The binder covers a helix and the neighbouring strand of its target, along with the loops at either end of that strand. The target is an Lrp/AsnC ligand binding domain-containing protein from Amaricoccus sp. (possibly just one domain of it), and the binder is a nanobody.

Target sequence: MICVFIQLRCHPGRTYEVADAIYDREFASELFSTSGDWDLIMKVYIPDDEDVGRFVNERLRDIPHVERSLTTMTFRAF

Starting nanobody: QVQLVESGGGLVQAGGSLRLSCAASGRTDIIKIMGWFRQAPGKEREFVAAIKVVRTFAYYADSVKGRFTISRDNAKNTVYLQMNSLKPEDTAVYYCAASPERSFLLFVRGDELYWGQGTQVTVSS

A model of the two together, with the target as the first chain:
Amino acid sequence: MICVFIQLRCHPGRTYEVADAIYDREFASELFSTSGDWDLIMKVYIPDDEDVGRFVNERLRDIPHVERSLTTMTFRAF
Amino acid sequence: QVQLVESGGGLVQAGGSLRLSCAASGRTDIIKIMGWFRQAPGKEREFVAAIKVVRTFAYYADSVKGRFTISRDNAKNTVYLQMNSLKPEDTAVYYCAASPERSFLLFVRGDELYWGQGTQVTVSS
Repeated sequence: MICVFIQLRCHPGRTYEVADAIYDREFASELFSTSGDWDLIMKVYIPDDEDVGRFVNERLRDIPHVERSLTTMTFRAF
Repeated sequence: QVQLVESGGGLVQAGGSLRLSCAASGRTDIIKIMGWFRQAPGKEREFVAAIKVVRTFAYYADSVKGRFTISRDNAKNTVYLQMNSLKPEDTAVYYCAASPERSFLLFVRGDELYWGQGTQVTVSS
């Protein structure tokens, strides 16, 4: 499993719906609403044999009210 | 039914911290969301923070983002609200709430929730 973090910018007033939609799709293990330029951050585990870009795009494109996303890859530190 | 008991309220100076607790009992198997609302004198009750009990999905009101953290102890059916950098504007009665529905949207509306008795938080300057 590869761990990635995805930040989302949502349409104004629609962040609740985005969070609920992500929850129902069961691909994120954790999700938090955040301050600053982004509205949500989520933690996602991806199977090692998956293309990260495809995996994320396929799961996000059907979620309404998402303006932008930023995927941050994680790597073994040190 | 579901019973909710809050604790941890009190008096604190601005800039200080408090940790609220809410223990759920009774039919806790039906609870999908637990969270916090607050009500200041003369104001309507407002949403503060919520957490879904399966997986860590936490949602915060804009006014508390970055200062408050909601967390849950699954083994004890207890949620916590860690309140840092407290301001006089945070003075209110804080109510624990629980929902059998898993929607944050529905929870934030405040309808058909189980409610605790409330705990007073007072932030002095």

Numbering runs sequentially along each chain, without an antibody scheme. All structures and binding effects here are computed by a model, and none has been measured.

Initially, the nanobody's CDR2 pairs with the target strand through backbone hydrogen bonds at L31 and S33, while CDR3 lies along the target helix near Y16, D20 and Y23. Mutations are always in the binder, each round building on the running best.

Round 1 tries K52->T in CDR2, where the lysine forms a salt bridge with target D20 and rests against Y23. Predicted binding is weaker, so the starting design stays. The model cannot place the variant reliably, but losing the charge pair is a plausible cause.

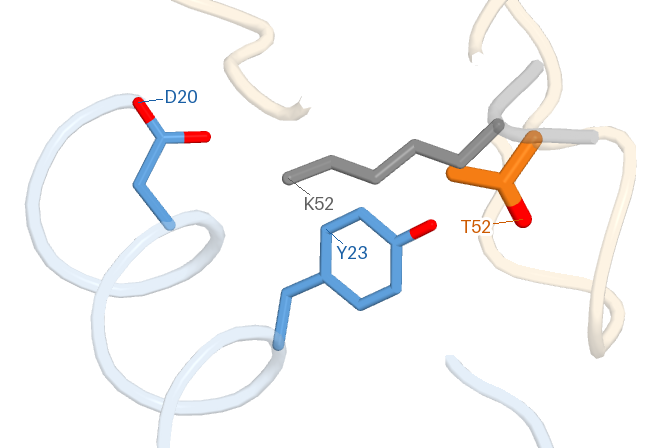
K52->T beside target D20 and Y23, with the old side chain gray, the new one orange and target residues blue. These views use one predicted model apiece and draw its polar contacts as dashes; the description keeps to bonds found in a majority of the models.

Round 2 tests K52->T + Y59->V, adding a change to the CDR2 tyrosine that contacts target T15, Y16 and S33. The predicted effect is positive, and the pair becomes the running best. T52 keeps target Y23, while V59 and binder framework residue F47 both meet target Y16. Since K52->T alone was unfavorable, V59 appears responsible, at least alongside T52. A smaller side chain may let Y16 settle closer to the framework.

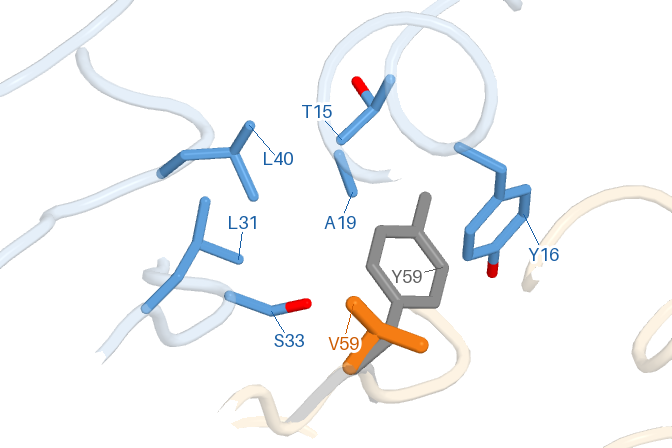
Y59->V among target T15, Y16, A19 and S33.

Round 3 makes F57->W. This CDR2 phenylalanine sits between helix and strand, touching target I22, Y23, A28, E30 and L31. The mutation is predicted to weaken binding greatly and is dropped. No dependable pose emerges; the larger indole may simply not fit.

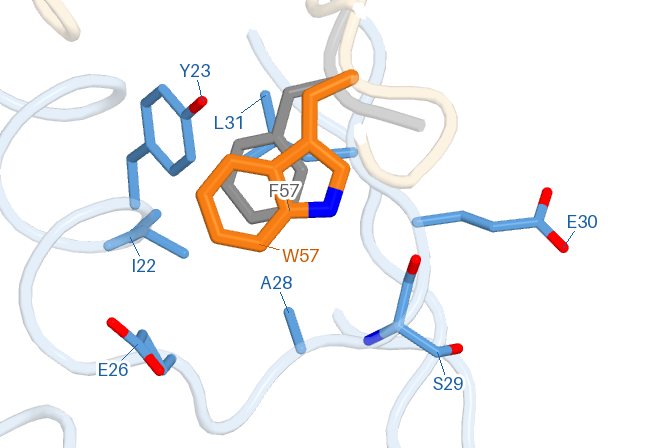
F57->W surrounded by target I22, Y23, A28, E30 and L31.

Round 4 combines V54->L + S103->T. In CDR2, V54 only grazes target Y23, and in CDR3, S103 hydrogen bonds to target D20. Predicted binding is weaker, and neither is kept. L54 remains peripheral, T103 loses the hydrogen bond, and binder T56 loses its backbone pairing with target S29. Threonine's methyl may misalign the hydroxyl, though the leucine could also contribute.

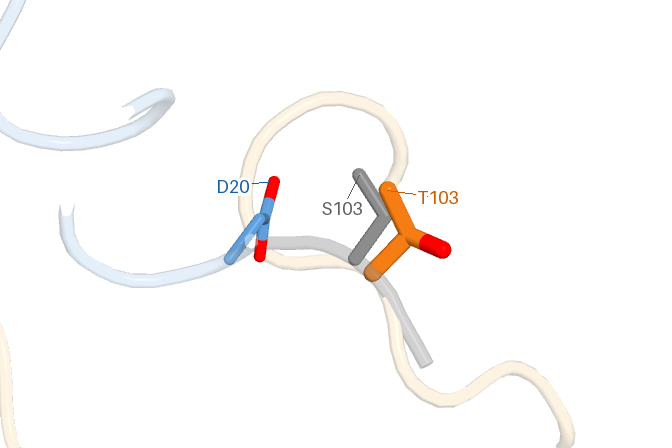
S103->T next to target D20.

Round 5 brings T52->S + L105->D. T52 leans on target Y23, while L105 in CDR3 contacts target E17 and bonds to D20 through its backbone. The predicted effect is negative, so both are discarded. S52 gains a hydrogen bond to Y23, but D105 puts a carboxylate near E17, and binder R55 and T56 lose hydrogen bonds to the target backbone. Charge repulsion is a reasonable suspect.

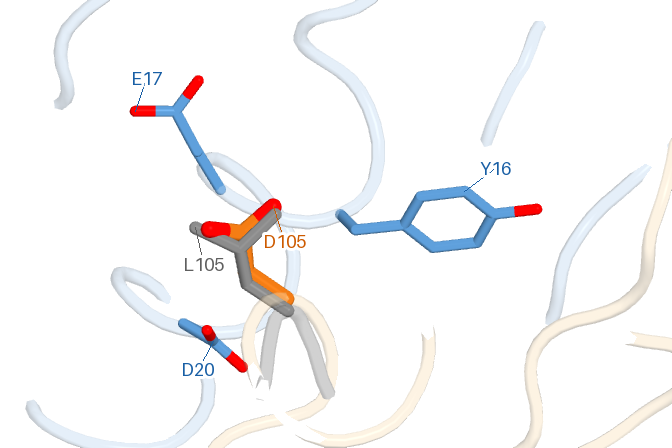
L105->D near target Y16, E17 and D20.

Round 6 changes CDR3 with R102->L + V108->F. R102 lies against target Y23 and hydrogen bonds to its backbone, and V108 touches target Y16. Predicted binding is essentially unchanged, and the running best stands. Both replacements pack against the same tyrosines as before. The arginine's hydrogen bond disappears, perhaps offset by a new one between the binder's V54 backbone and Y23.

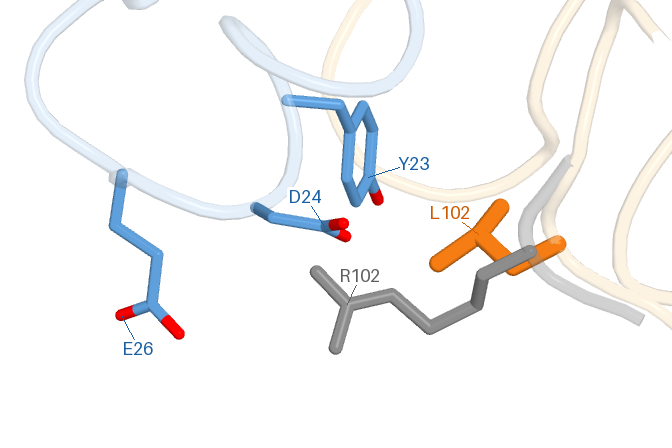
R102->L beside target Y23, D24 and E26.

Round 7 introduces S103->K + F104->R. Both old residues hydrogen bond to target D20, F104 through its backbone, and F104 also contacts target A19. Predicted binding is much weaker, and the pair is rejected. There is no trustworthy pose to inspect. Positive charges near an aspartate look attractive, but these long side chains may disrupt a closely fitted loop.

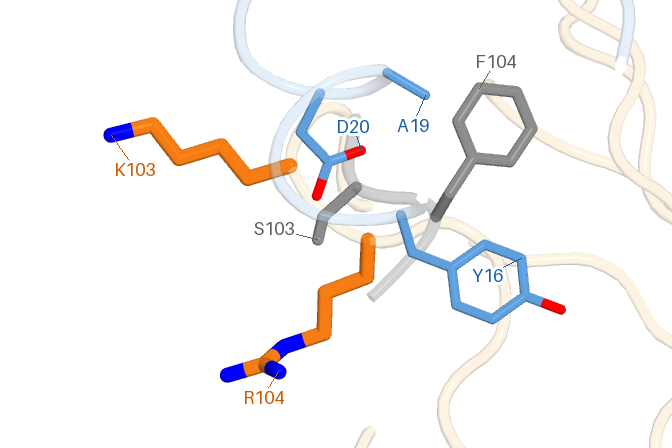
S103->K + F104->R overlaid on the earlier design's pose, with target Y16, A19 and D20.

Round 8 tries F57->E, replacing the ring lodged among target I22, Y23 and L31. The predicted effect is strongly negative, so F57 stays. The model finds no convincing placement, consistent with the cost of burying a charge in a largely nonpolar pocket.

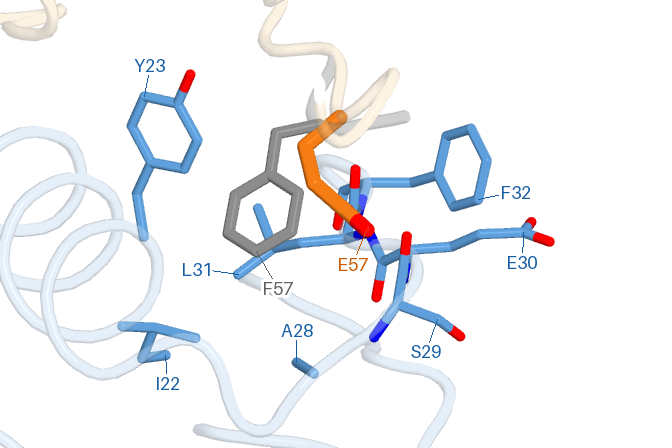
F57->E overlaid on the earlier design's pose, with target I22, Y23, A28 and L31.

Round 9 puts F57->L into the same pocket. This is predicted to weaken binding and is not retained. Leucine reaches target Y23 and L31 but misses I22, A28 and E30. It probably suits the pocket's chemistry while filling too little of it.

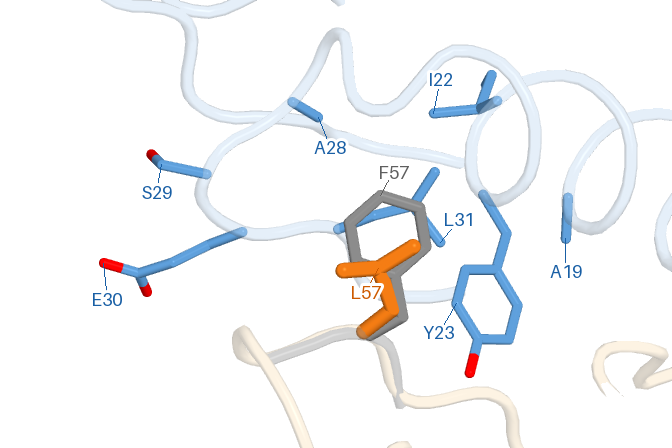
F57->L among target I22, Y23, A28, E30 and L31.

Round 10 pairs E101->K + L105->F in CDR3. E101 has no consistent target contact, whereas L105 meets target E17 and D20. Predicted binding is stronger, and both mutations join the running best. K101 still lacks a steady partner, and F105 repeats the leucine's contacts. Elsewhere, binder R102 regains a salt bridge with target D24, binder V54 bonds through its backbone to target Y23, and binder K65 touches target T34. Better charge matching with this acidic surface or a repositioned loop could help, but the contacts do not separate the two mutations.

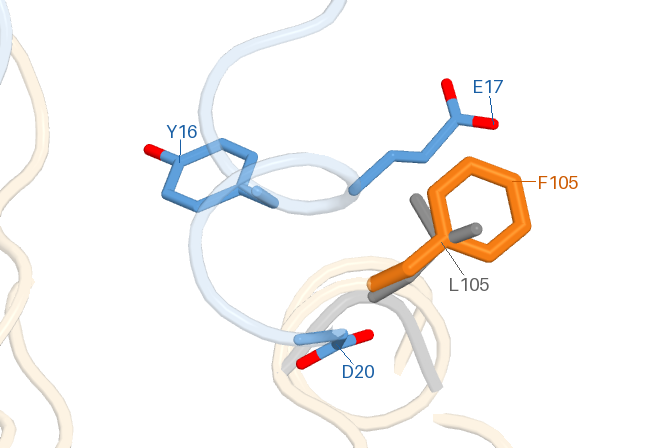
L105->F alongside target Y16, E17 and D20.

Round 11 tests T52->Y + F104->V. T52 contacts target Y23, and the F104 ring now covers target Y16 and A19. The pair is predicted to weaken binding sharply and is set aside. Y52 adds a hydrogen bond to target D20, but V104 no longer reaches A19, and binder V54 and T56 lose backbone hydrogen bonds. Crowding in CDR2, poorer helix coverage or both may outweigh the new bond.

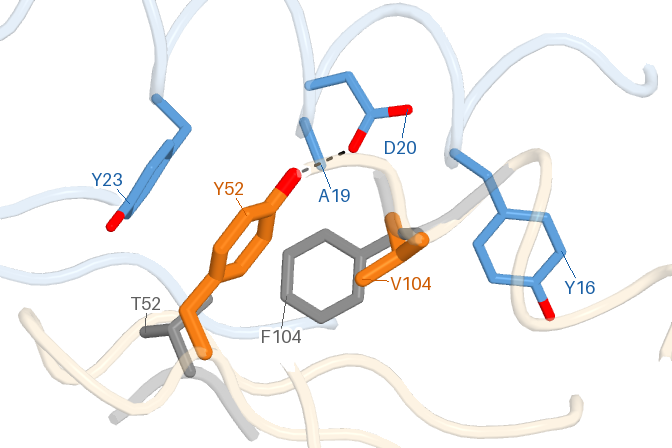
T52->Y + F104->V with target Y16, A19, D20 and Y23.

Round 12 makes T56->M in CDR2. The threonine pairs backbone to backbone with target S29 and L31 and rests on F32. The predicted effect is negative, leaving T56 in place. Methionine adds contact with target E30 but loses the S29 bond. Beta-branched threonine favors an extended backbone, which may matter more here than reach.

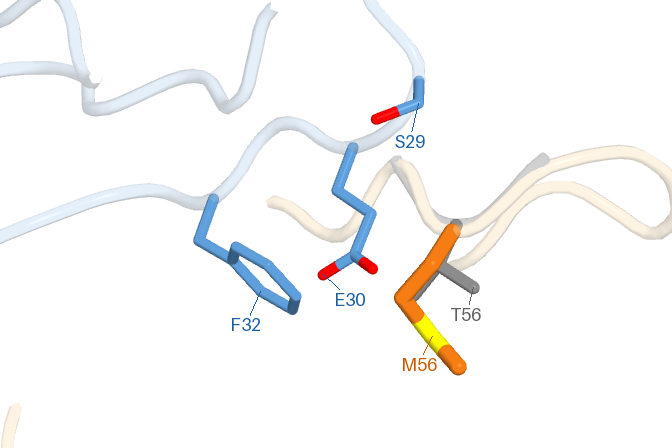
T56->M beside target S29, E30 and F32.

Round 13 applies F57->L + F105->L, changing the ring in the pocket and the one against target E17. Predicted binding is weaker, so both phenylalanines remain. L57 again touches only target Y23 and L31, while L105 shifts to target Y16 and keeps its backbone bond to D20. Round 9 suggests that the underfilled pocket explains at least part of this.

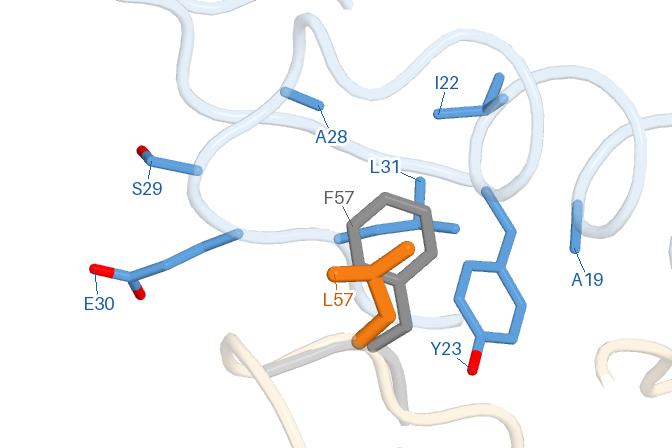
F57->L with target I22, Y23, A28 and L31 around it.

Round 14 tries V59->Y + V108->R, replacing valines that both touch target Y16. The predicted effect is large and negative, and neither carries forward. Y59 spreads over target T15, Y16, A19 and S33, and R108 hydrogen bonds to Y16, yet binder F47 and Y60 lose their interactions with Y16. This fits the idea that bulk at 59 holds the framework away, although arginine may share the blame.

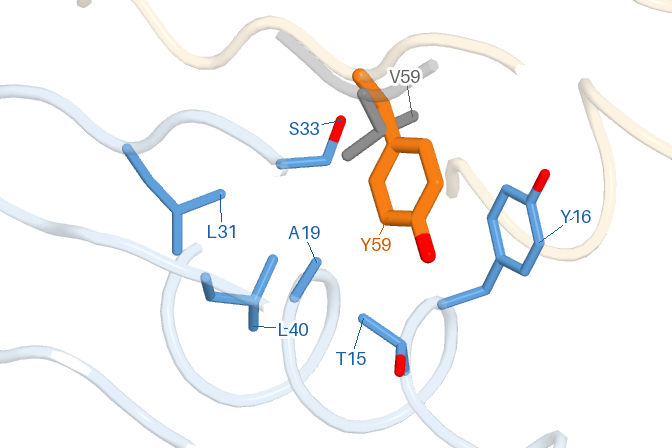
V59->Y near target T15, Y16, A19 and S33.

Round 15 combines F57->I + S103->N, altering the pocket residue and the serine bonded to target D20. Predicted binding is far weaker, and the running best is unchanged. Without a reliable pose, I can only suggest that isoleucine fits the pocket poorly or that asparagine cannot reproduce the serine's geometry.

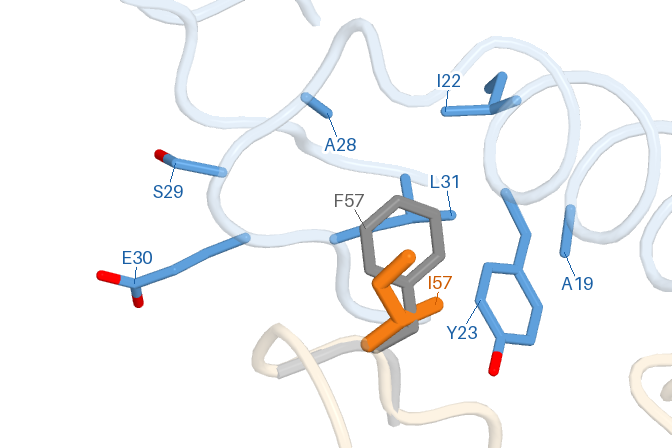
F57->I among target I22, Y23, A28 and L31.

Round 16 introduces R55->K + S103->D. R55 in CDR2 hydrogen bonds to the target backbone at Y23 and A28 and lies along Y23, E26 and S29, while S103 bonds to target D20. Together they are predicted to weaken binding, and both are dropped. K55 retains only packing against Y23, and D103 sits near the like-charged D20. Losing the guanidinium's hydrogen bonds and adding repulsion could each be costly.

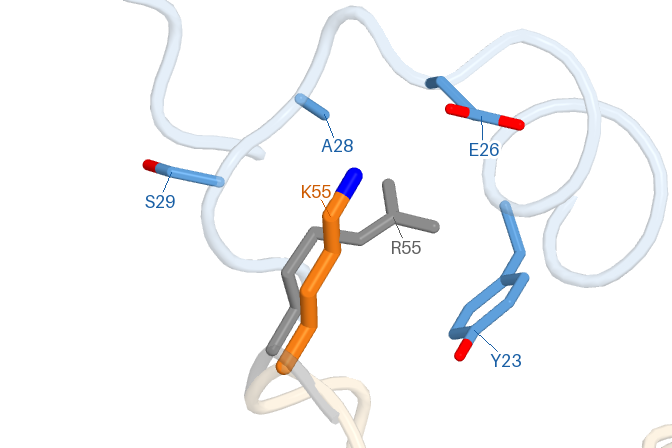
R55->K beside target Y23, E26, A28 and S29.

Round 17 tests F104->H, at the ring covering target Y16 and A19. The predicted effect is strongly negative, so F104 stays. The model cannot settle on a pose, but the result suggests that this patch needs more hydrophobic surface than a smaller, polar ring offers.

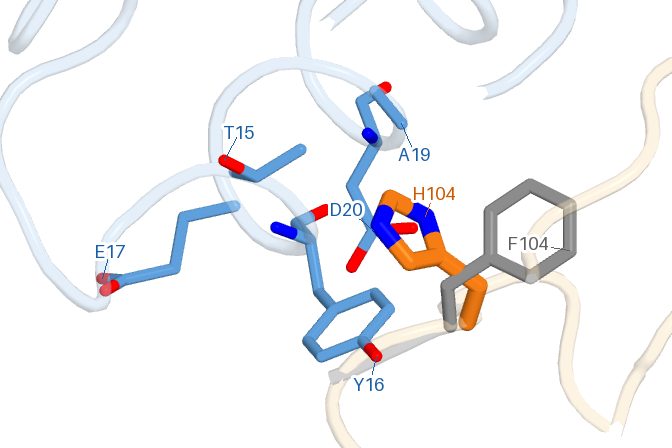
F104->H overlaid on the earlier design's pose, with target Y16, A19 and D20.

Round 18 makes R102->Y. The arginine rests on target Y23 and forms a salt bridge with D24. Predicted binding is stronger, and the mutation is kept. Y102 contacts Y23 without the salt bridge, binder V59 gains contact with target S33, and binder R55 loses its bond to target A28. Aromatic packing may more than repay the lost charge pair, which would fit leucine being merely neutral in round 6, albeit with a second mutation.

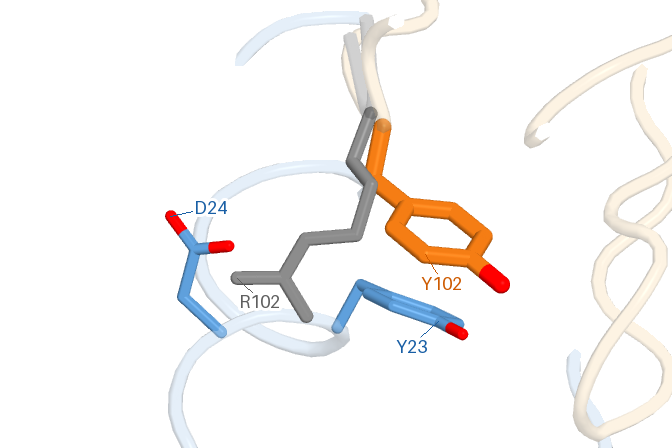
R102->Y next to target Y23 and D24.

The best design overall carries K52->T + Y59->V + E101->K + R102->Y + L105->F. Its predicted binding is much stronger than the starting nanobody's, and its interface is modelled with confidence.

Final sequence: QVQLVESGGGLVQAGGSLRLSCAASGRTDIIKIMGWFRQAPGKEREFVAAITVVRTFAVYADSVKGRFTISRDNAKNTVYLQMNSLKPEDTAVYYCAASPKYSFFLFVRGDELYWGQGTQVTVSS

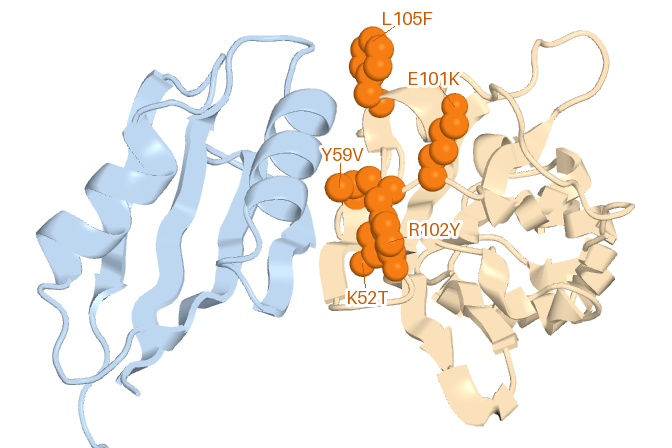
The final complex, with the target pale blue, the binder pale orange and side chains that differ from the start as orange spheres.

For this target, the predictions favor a CDR2 that pairs with the strand through binder T56 and A58, with arginine at 55 reaching the target backbone and phenylalanine at 57 filling the pocket between strand and helix. They prefer a compact valine at 59, apparently leaving room for target Y16. In CDR3, they favor tyrosine at 102 against target Y23, serine at 103 bonded to target D20, and phenylalanine at 104 over target Y16 and A19. Binder K101 and F105 are supported as a pair, and T52 only in company with V59.

The same predictions argue against resizing or charging binder position 57, putting a long flexible side chain at 56, or making 104 smaller or more polar. More tentatively, since those mutations came in pairs, they discourage acidic residues near target E17 and D20, and bulky additions that gain local contacts at the expense of backbone hydrogen bonds.